The target is AraC effector-binding domain-containing protein, and the binder is an antibody Fv, numbered sequentially along each chain as shown.

Target: MVDGPRIVSKPASHYVGIRVVTPFRGMFAVRDKLMNELYAWLDRRSVPDIGPTFFRLHVIDMDGPMDVEVGVVTQEALEGDDRVRAGVLPAGRYAGLTYVNHARRANRTLLEWVRDNGITFDRWDGAAGDHFACRYEAYLTDPRSERMKTKWRVELNILLADDSA

Starting design: VH: EVKLVESGGGLVQPGGSLSLSCAASGFDFSGYYMTWVRQPPGKALEWLALIDDPDNGETTEYSASVKGRFTISRDNSQSILYLQMNALRAEDSATYYCTRSQSEDYDFDYWGQGTTLTVSS VL: DIQMTQSPASLSVSVGETVTITCRATKNVDFYLAWYQQKQGRSPQLLVYAAKYLNDGVPSRFSGSGSGTQFSLRINSLQSEDFGNYYCQHYDYAPYTFGGGTKLEIK

Here is the predicted structure of the unmutated complex.
């Protein structure tokens, strides 16, 4: 099931997360390991009312390493440590869609829709690759409650450029 | 350390059936989707069938050339991949390889040594 | 289904030369393109994944390039151990079809 591409205004969200640099190949296995590490960290601190788990792509470069982060939205800012750090998903307008299964098709659909509608992401080219101000997928189905990834409802979100021409 | 060992190949008559297996070791089999690829003598590689890992629902896909005749399956407790082949034809004569891909990556990073099927009257 | 067209079908070249093999997809496959090497009598081995990344242990004289529908594999300073067959394959969505192959013969 896919809720089609749309633009949604979102408020800022506080989170705690683990950010790593890893090759594109195998990054989803890294995501899964980081989820388990983050959940153990949250459990040790008895953090209540945690929001969706998400996977954030800070830098995408097929020539170099990916800069990625696994996080959990929190109700308020929390103090992290050397490994698990506080962060913010910025407020703004996001292009997004919601899908179940078939992640590659869903991602391609969103990117083609954005292109076809002349929509511009808040992104830039840098020395480390293609930087995104905020690009993430939120797991609306809690991975701790549902192990079957093909049943996960996943929300794609990519922050748009400010259109103040 | 990673091993994929195909077995079960042989000589069969047209219309016959044969089951191939691929024993996997040295990695977490349940974390990988598995694929059968074949190669007729002196010919190109042909993708045949895949089966996803359990977390992705163990869904299957088949090439048009084998759909309805071949069935891919896996035993995750024993780390064995299977290919049941029915209604065999001369053009099914090939070396059959099993190969793996890490879940959600889908490139084929390790291949078995192959097992050979000959379909001949 | 996505079809992969590979060229040339064969090459005869000398050690030390540079060769380029091309691969064309009938539909956009983004970066989901791999290259395999198969020596005579052996199973295929992954050389390149995601169009340009070398698999572990692959010499730097190999390089992949391209995206979308057009891809290339280049071998600089060809070595005697490089002879054999080369295949491209997309892995965007099933069926994950292979190119027809390129036979590389060393003179």
């Amino acid at each position: 099931m896919v809720d089609g591409p749309r633009i949604v205004s979102k408020p800022a969200s506080h989170y705690v997360g683990i950010r790593v640099v890893t090759p594109f190949r195998g990054m989803f296995a890294v995501r899964d390991k980081l989820m388990n590490e983050l959940y153990a960290w949250l459990d040790r601190r008895s953090v209540p009312d945690i929001g969706p788990t998400f996977f954030r792509l800070h830098v995408i470069d097929m020539d170099g390493p990916m800069d990625v982060e696994v996080g959990v939205v929190t109700q308020e800012a929390l103090e992290g440590d050397d490994r698990v750090r506080a962060g913010v998903l910025p407020a703004g307008r996001y292009a997004g869609l919601t899908y179940v299964n078939h992640a590659r098709r869903a991602n391609r659909t969103l990117l083609e829709w954005v292109r076809d509608n002349g929509i511009t992401f808040d992104r830039w080219d840098g020395a480390a690759g293609d930087h995104f101000a905020c690009r993430y997928e939120a797991y609306l189905t809690d991975p701790r409650s549902e192990r079957m990834k093909t049943k996960w409802r996943v929300e794609l979100n990519i922050l748009l450029a400010d259109d103040s021409a | 350390e990673v091993k994929l060992v195909e077995s079960g190949g042989g000589l069969v008559q047209p219309g016959g059936s044969l089951s191939l297996s691929c024993a996997a070791s040295g990695f977490d089999f349940s974390g990988y989707y598995m694929t059968w690829v074949r190669q007729p003598p002196g010919k190109a590689l042909e993708w045949l069938a895949l089966i996803d890992d359990p977390d992705n629902g163990e869904t299957t896909e088949y090439s048009a050339s084998v759909k309805g005749r071949f069935t891919i399956s896996r035993d995750n407790s024993q780390s064995i991949l299977y290919l049941q082949m029915n209604a065999l034809r001369a053009e099914d004569s090939a070396t059959y390889y099993c190969t793996r891909s890490q879940s959600e990556d889908y490139d084929f990073d390790y291949w078995g040594q192959g097992t050979t099927l000959t379909v001949s009257s | 289904d996505i079809q992969m067209t590979q060229s040339p079908a064969s090459l005869s070249v000398s050690v030390g030369e540079t060769v380029t093999i091309t691969c064309r997809a009938t539909k956009n496959v983004d970066f989901y393109l791999a290259w395999y090497q198969q020596k005579q009598g052996r199973s295929p081995q992954l050389l390149v994944y995601a169009a340009k990344y070398l698999n572990d242990g692959v010499p730097s004289r190999f390089s992949g390039s391209g995206s979308g529908t057009q891809f290339s594999l280049r071998i600089n300073s060809l070595q005697s151990e490089d002879f054999g067959n080369y295949y491209c394959q997309h892995y965007d969505y099933a069926p994950y079809t292979f190119g027809g192959g390129t036979k590389l013969e060393i003179k």

Every structure here was modelled, and every verdict on binding is a prediction drawn from a score of the modelled interface, not a measurement.

## Design 1: light Y49E

Light Y49 is a framework residue beside the CDRs. In the starting design, the first parent, its ring packed on target R25. The replacement put a carboxylate in place of the aromatic ring.

Y49E was predicted to weaken binding greatly, so the parent stayed as it was. The model did not place E49 reliably, so no new contact can be described. An acid near an arginine looks attractive on paper, but the result suggests that the tyrosine's broad ring mattered more here than an added charge.

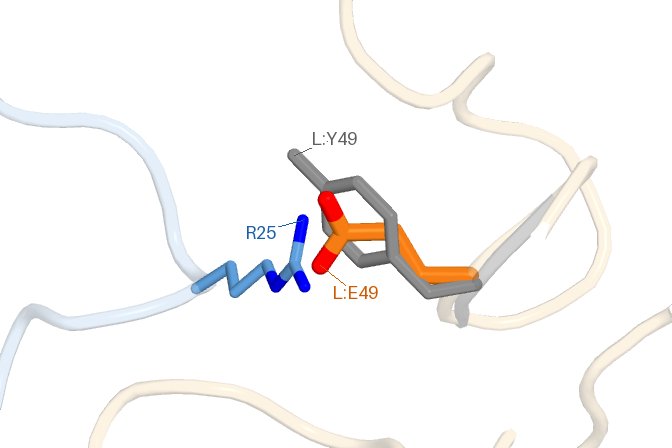
Light Y49E laid onto the earlier design's pose, with the old side chain in gray, the new one in orange and target R25 in blue. Here and below, any dashes link polar atoms that lie close in one sampled model; the description keeps to bonds found in a majority of the models.

## Design 2: heavy Q102L/D105T

Both replacements fell in CDR-H3. Heavy Q102 made only slight contact with target G26 and A29. Heavy D105 did more: its side chain hydrogen-bonded to the backbone of target G26, and its own backbone hydrogen-bonded to target R104.

The pair was predicted to be deleterious, and the parent was kept. Neither new side chain had a dependable position in the model. T105 lacks the negative charge of aspartate, a plausible handicap beside arginines, but the pair does not show which replacement did the harm.

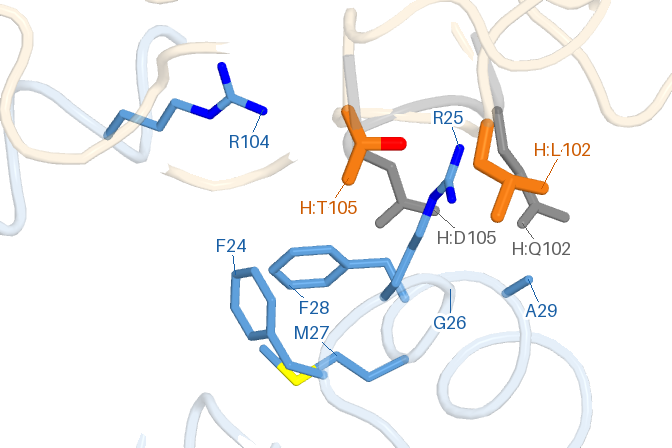
Heavy Q102L and D105T, with target residues F24, R25, G26, M27, F28, A29 and R104.

## Design 3: heavy S103P

Heavy S103, also in CDR-H3, had no lasting contact with the target. The replacement exchanged its small polar side chain for the nonpolar ring of proline.

By the score this design was superior to the parent, and S103P was carried forward. P103 now packed on target A29, a match between two nonpolar surfaces that probably helped. Its neighbor heavy D105 changed partners as well, giving up its hydrogen bonds to target G26 and R104 for a salt bridge with R104.

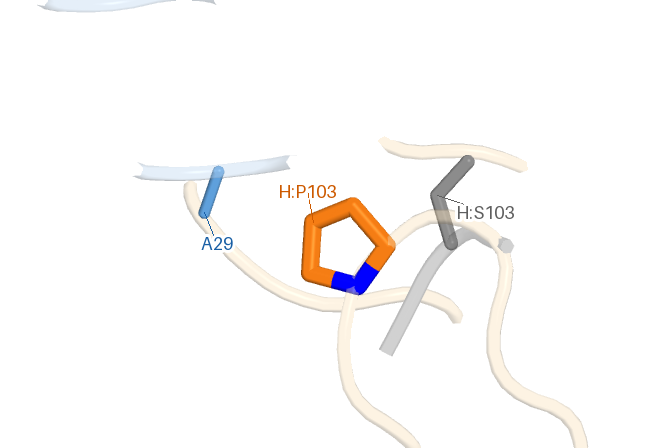
Heavy S103P, with target residue A29.

## Design 4: light D92S

Light D92 sits in CDR-L3, where it formed a salt bridge with target R108. Serine is smaller and polar but carries no charge.

The replacement was predicted to be strongly damaging, and the parent remained in place. S92 could not be positioned with confidence. The likeliest reason is the lost charge: a neutral side chain cannot form a salt bridge with R108.

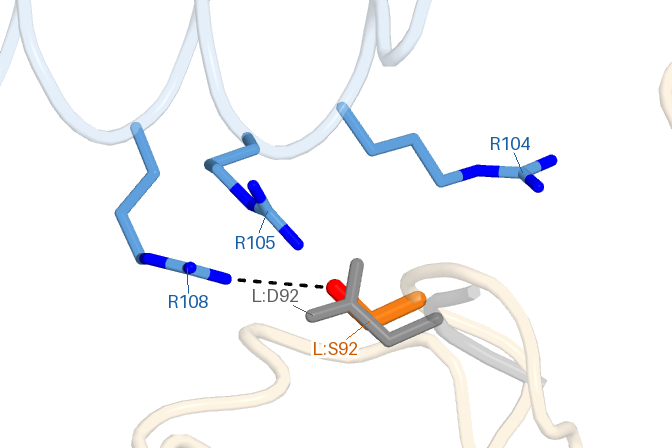
Light D92S, with target residues R104, R105 and R108.

## Design 5: heavy D109E/light Y32F

This design joined two conservative replacements. Heavy D109, in CDR-H3, formed a salt bridge with target R25, and glutamate would keep its charge on a longer side chain. Light Y32, in CDR-L1, packed on target R104, and phenylalanine would keep its ring but lose the hydroxyl.

Together they were predicted to weaken binding severely, and neither was kept. The model gave no trustworthy placement for either new residue. With charge and ring both preserved, the contacts do not explain so large a drop, nor can it be assigned to one chain.

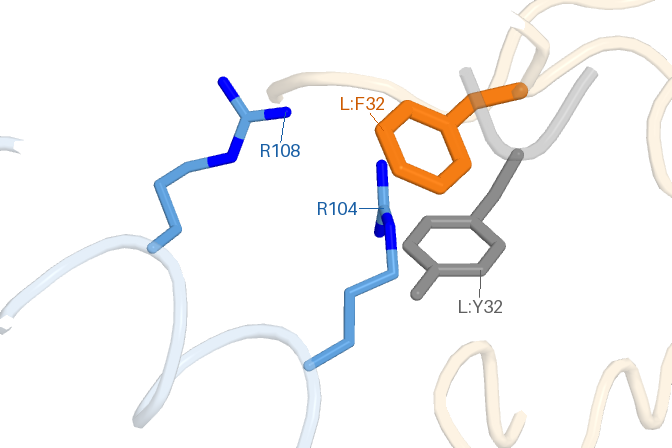
Light Y32F, with target residues R104 and R108.

## Design 6: light D92Y/Y93E

Two neighbors in CDR-L3 were replaced at once. Light D92 held its salt bridge with target R108, while light Y93 packed on target R105. The pair removed an acid at one position and introduced one at the next.

It scored far below the parent, which was retained. Both new side chains were left without a reliable pose. Losing the charge opposite R108 is a reasonable suspect, since D92S had removed it too, but this pair alone cannot say what Y93E contributed.

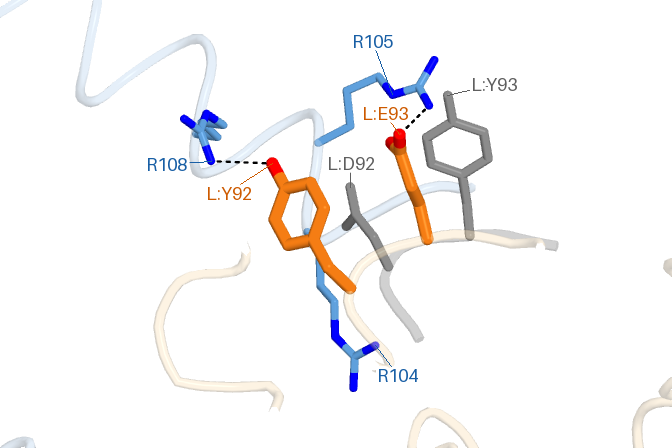
Light D92Y and Y93E, with target residues R104, R105 and R108.

## Design 7: heavy Y106H

Heavy Y106 lies in the middle of CDR-H3 and made only light contact with target R104. Histidine offered a smaller, more polar ring.

The replacement was predicted to be deleterious, and the parent was kept. H106 touched R104 as lightly as tyrosine had. Elsewhere, heavy D55 gained a salt bridge and a backbone hydrogen bond with target K149, and heavy Q102 exchanged its packing on target G26 for a hydrogen bond to that residue's backbone. Heavy P103 lost its packing on target A29. With gains and losses so mixed, the contacts give no clear reason for the result.

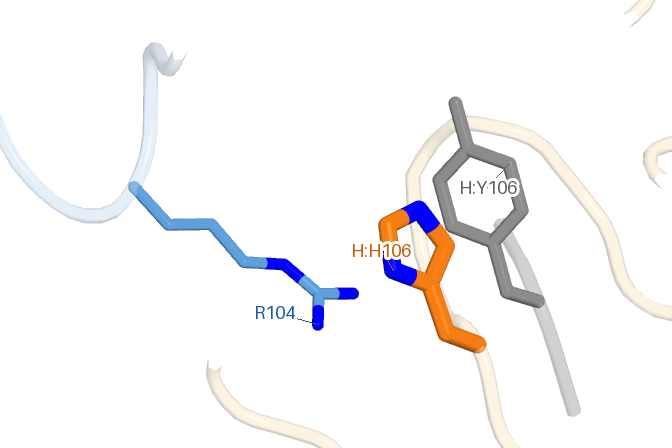
Heavy Y106H, with target residue R104.

## Design 8: heavy E104K/light N55W

Heavy E104, in CDR-H3, packed on target F28 and K149 and formed a salt bridge with target R31, although it also lay near the like-charged target D32. Its backbone hydrogen-bonded to target R104. Light N55, in CDR-L2, hydrogen-bonded to target R25.

The pair was predicted to be highly damaging, and neither replacement was adopted. K104 kept the packing on F28 and the backbone bond to R104 but lost the salt bridge, while W55 packed on R25. Heavy P103 also lost its contact with target A29. Placing a positive charge near R31 and K149 probably hurt, though the share due to N55W is unknown.

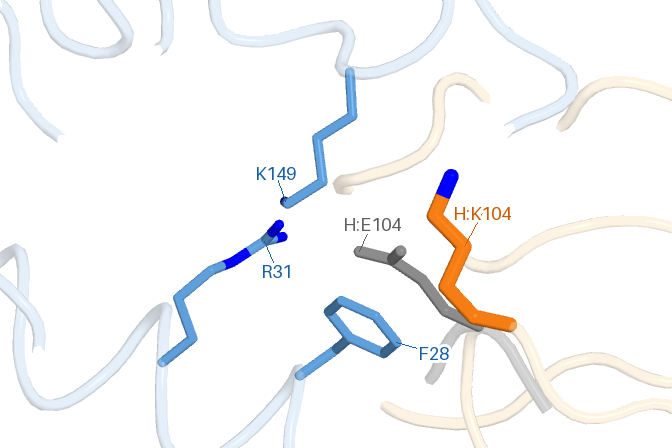
Heavy E104K, with target residues F28, R31 and K149.

## Design 9: light Y32N/Y49F

Both light-chain tyrosines here packed on arginines: Y32 on target R104 and Y49 on target R25. Asparagine removed the first ring altogether, whereas phenylalanine removed only the hydroxyl of the second.

The design was far inferior to the parent by the score, so both tyrosines stayed. No confident arrangement emerged for either new side chain. Loss of the ring at position 32 may have contributed, but the two effects were not separated.

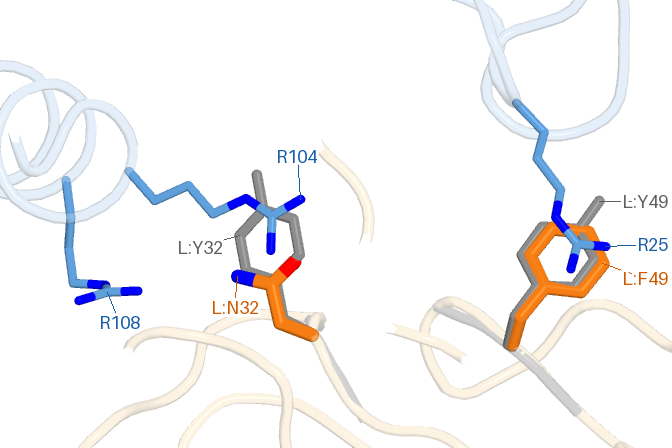
Light Y32N and Y49F laid onto the earlier design's pose, with target residues R25, R104 and R108.

## Design 10: light Y91D

Light Y91, in CDR-L3, met target R104 in two ways, through a backbone hydrogen bond and through packing of its ring. Aspartate offered a charge instead of the ring.

The change was predicted to be neutral, and the parent kept its tyrosine. D91 retained the backbone hydrogen bond and added a salt bridge with R104, so one favorable interaction may have replaced another. Two contacts elsewhere disappeared: heavy Q102 with target G26, and light N55 with target R25.

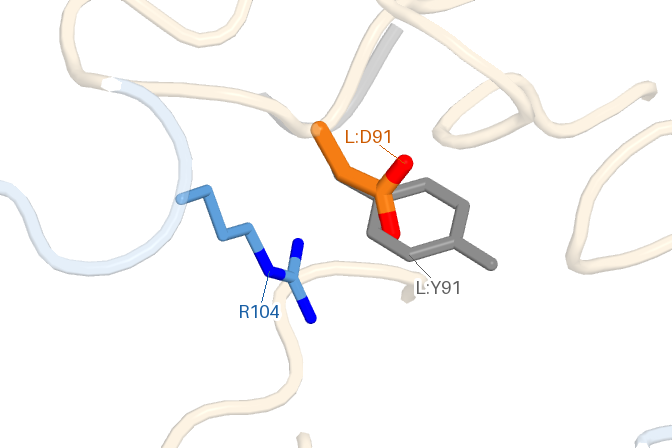
Light Y91D, with target residue R104.

## Design 11: heavy D105E

Since S103P, heavy D105 had formed a salt bridge with target R104. Glutamate kept the negative charge and lengthened the side chain.

This replacement was predicted to strengthen binding, and D105E joined S103P in the new parent. E105 turned to a different arginine, packing on target R25 and forming a salt bridge with it, while its side chain also hydrogen-bonded to the backbone of target G26. The longer acid probably allowed this fuller set of contacts, which outweighed the loss of light N55's hydrogen bond to R25.

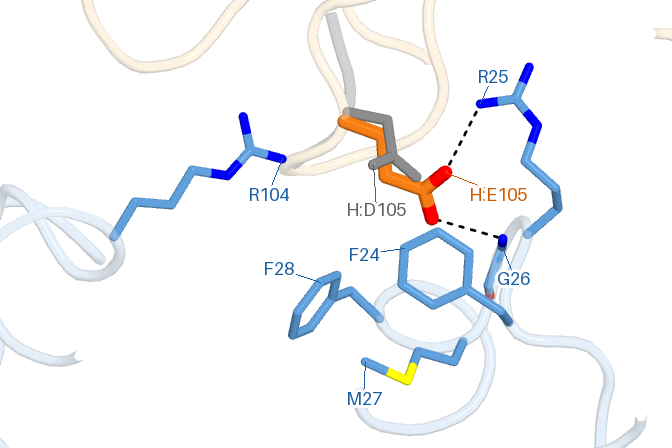
Heavy D105E, with target residues F24, R25, G26, M27, F28 and R104.

## Design 12: light Y53L/Y93E

Light Y53, in CDR-L2, packed on target M62 and D63. Light Y93, in CDR-L3, packed on target R105. One replacement put in a flexible nonpolar side chain, the other an acid.

The pair was predicted to be beneficial, and both were carried forward. L53 kept its two contacts and added target F24, as suits a greasy side chain beside phenylalanine and methionine. E93 formed a salt bridge with R105. Hydrogen bonds from heavy N56 to target K149 and from light N28 to target E112 were lost. Either replacement could have supplied most of the gain.

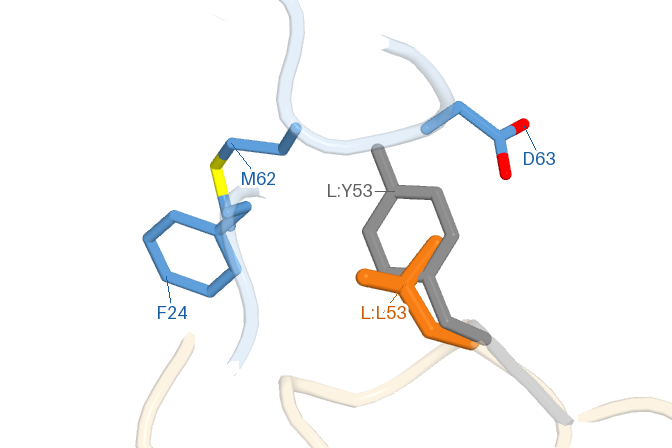
Light Y53L, with target residues F24, M62 and D63.

## Design 13: heavy Q102K

Heavy Q102, near the start of CDR-H3, packed on target G26. Lysine brought a longer side chain with a positive charge.

A large loss of binding was predicted, and the parent was left unchanged. K102 touched G26 only faintly, and heavy E105 lost its salt bridge with target R25. New salt bridges, heavy D109 with R25 and light K52 with target D63, did not make up the difference. A positive charge close to R25 was probably unwelcome.

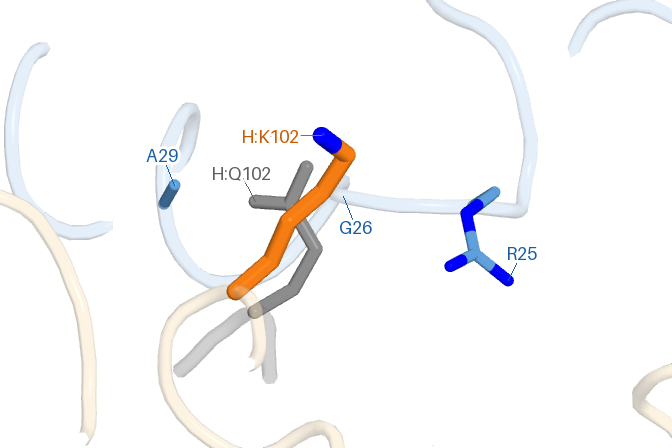
Heavy Q102K, with target residues R25, G26 and A29.

## Design 14: heavy D107Q

Heavy D107, in CDR-H3, formed a salt bridge with target R25. Glutamine is polar but neutral.

The replacement was predicted to be severely deleterious and was not kept. Q107 made only marginal contact with R25, and heavy E105 lost its salt bridge to the same arginine. Heavy D109 and light N55 gained contacts with R25, and heavy N56 with target K149, yet these did not compensate. The missing charge at position 107 is the likeliest cause.

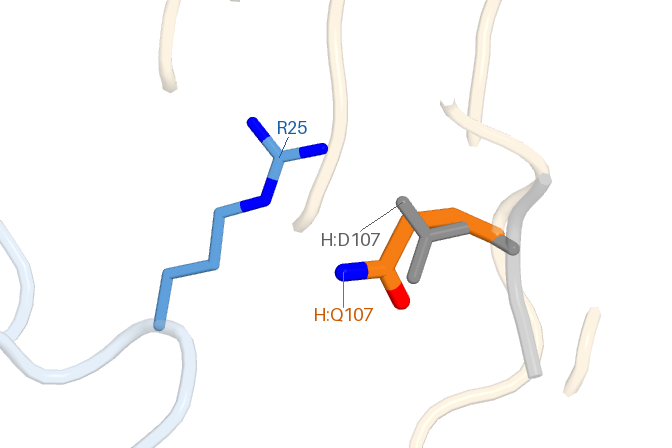
Heavy D107Q, with target residue R25.

## Design 15: heavy E105Y/light N28Q

Heavy E105 packed on target R25, formed a salt bridge with it and hydrogen-bonded to the backbone of target G26. Light N28, in CDR-L1, only grazed target R108 and E112.

Together the replacements were predicted to weaken binding greatly, and the parent stood. Y105 packed on target F24 and F28 and hydrogen-bonded to the backbone of F24, while Q28 found no stable contact. Heavy E104 lost its salt bridge with target R31, and heavy P103 its packing on target A29. Losing the acid opposite R25 probably mattered, but N28Q was not tested alone.

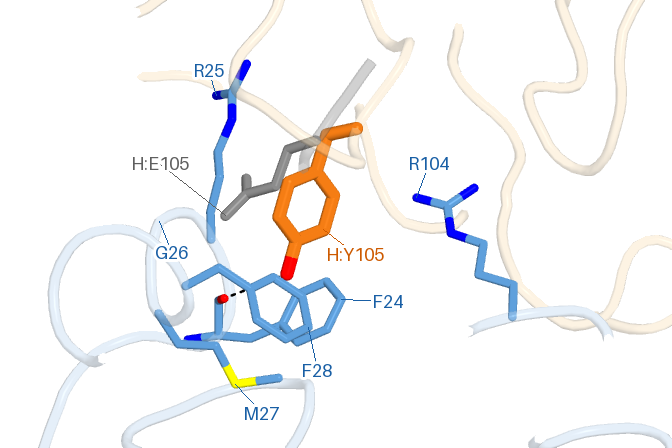
Heavy E105Y, with target residues F24, R25, G26, M27, F28 and R104.

## The final design

The best design overall was the parent that came out of design 12. It carried heavy S103P/D105E and light Y53L/Y93E, and was predicted to bind far better than the starting design.

Final design: VH: EVKLVESGGGLVQPGGSLSLSCAASGFDFSGYYMTWVRQPPGKALEWLALIDDPDNGETTEYSASVKGRFTISRDNSQSILYLQMNALRAEDSATYYCTRSQPEEYDFDYWGQGTTLTVSS VL: DIQMTQSPASLSVSVGETVTITCRATKNVDFYLAWYQQKQGRSPQLLVYAAKLLNDGVPSRFSGSGSGTQFSLRINSLQSEDFGNYYCQHYDEAPYTFGGGTKLEIK

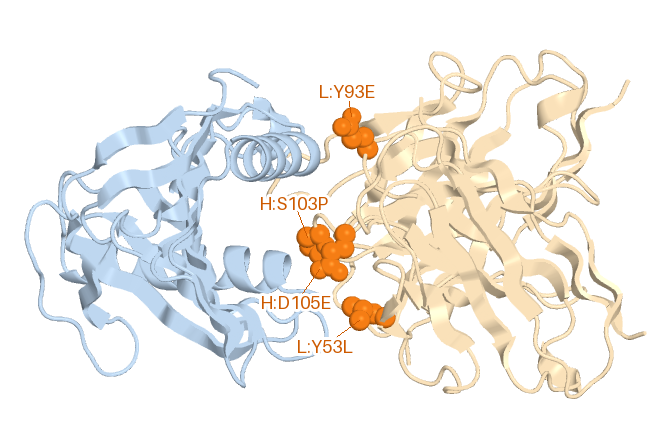
The whole final complex, with the target in pale blue, the binder in pale orange and the side chains that differ from the start as orange spheres.

## What this target wants from a binder

The predictions favor acids set against the target's arginines. Heavy D107 and E105 face R25, heavy E104 faces R31, and light D92 faces R108. Neutral replacements at D107 and D92 were costly even when made alone. At heavy 105, glutamate outscored aspartate, while threonine and tyrosine appeared only in losing pairs. The lysine at heavy 104 also came in a pair, so the case against it is less certain.

Charge is not a universal remedy. Light Y49 faces R25 too, yet glutamate there was damaging, so an aromatic ring is the safer choice. Light Y32 is also best left alone, though its replacements were never tested singly. Light 91 accepted either tyrosine or aspartate.

Nonpolar side chains suit two places: proline at heavy 103, against A29, and probably leucine at light 53, against F24 and M62. Glutamate at light 93, opposite R105, arrived with that leucine, so its own value is unsettled; it also appeared in a losing pair with D92Y.

Heavy Q102 and Y106 are better kept, even though their contacts are modest. Above all, the predictions advise against adding positive charge near R25, as heavy Q102K did, and against giving up an acid that already pairs with an arginine.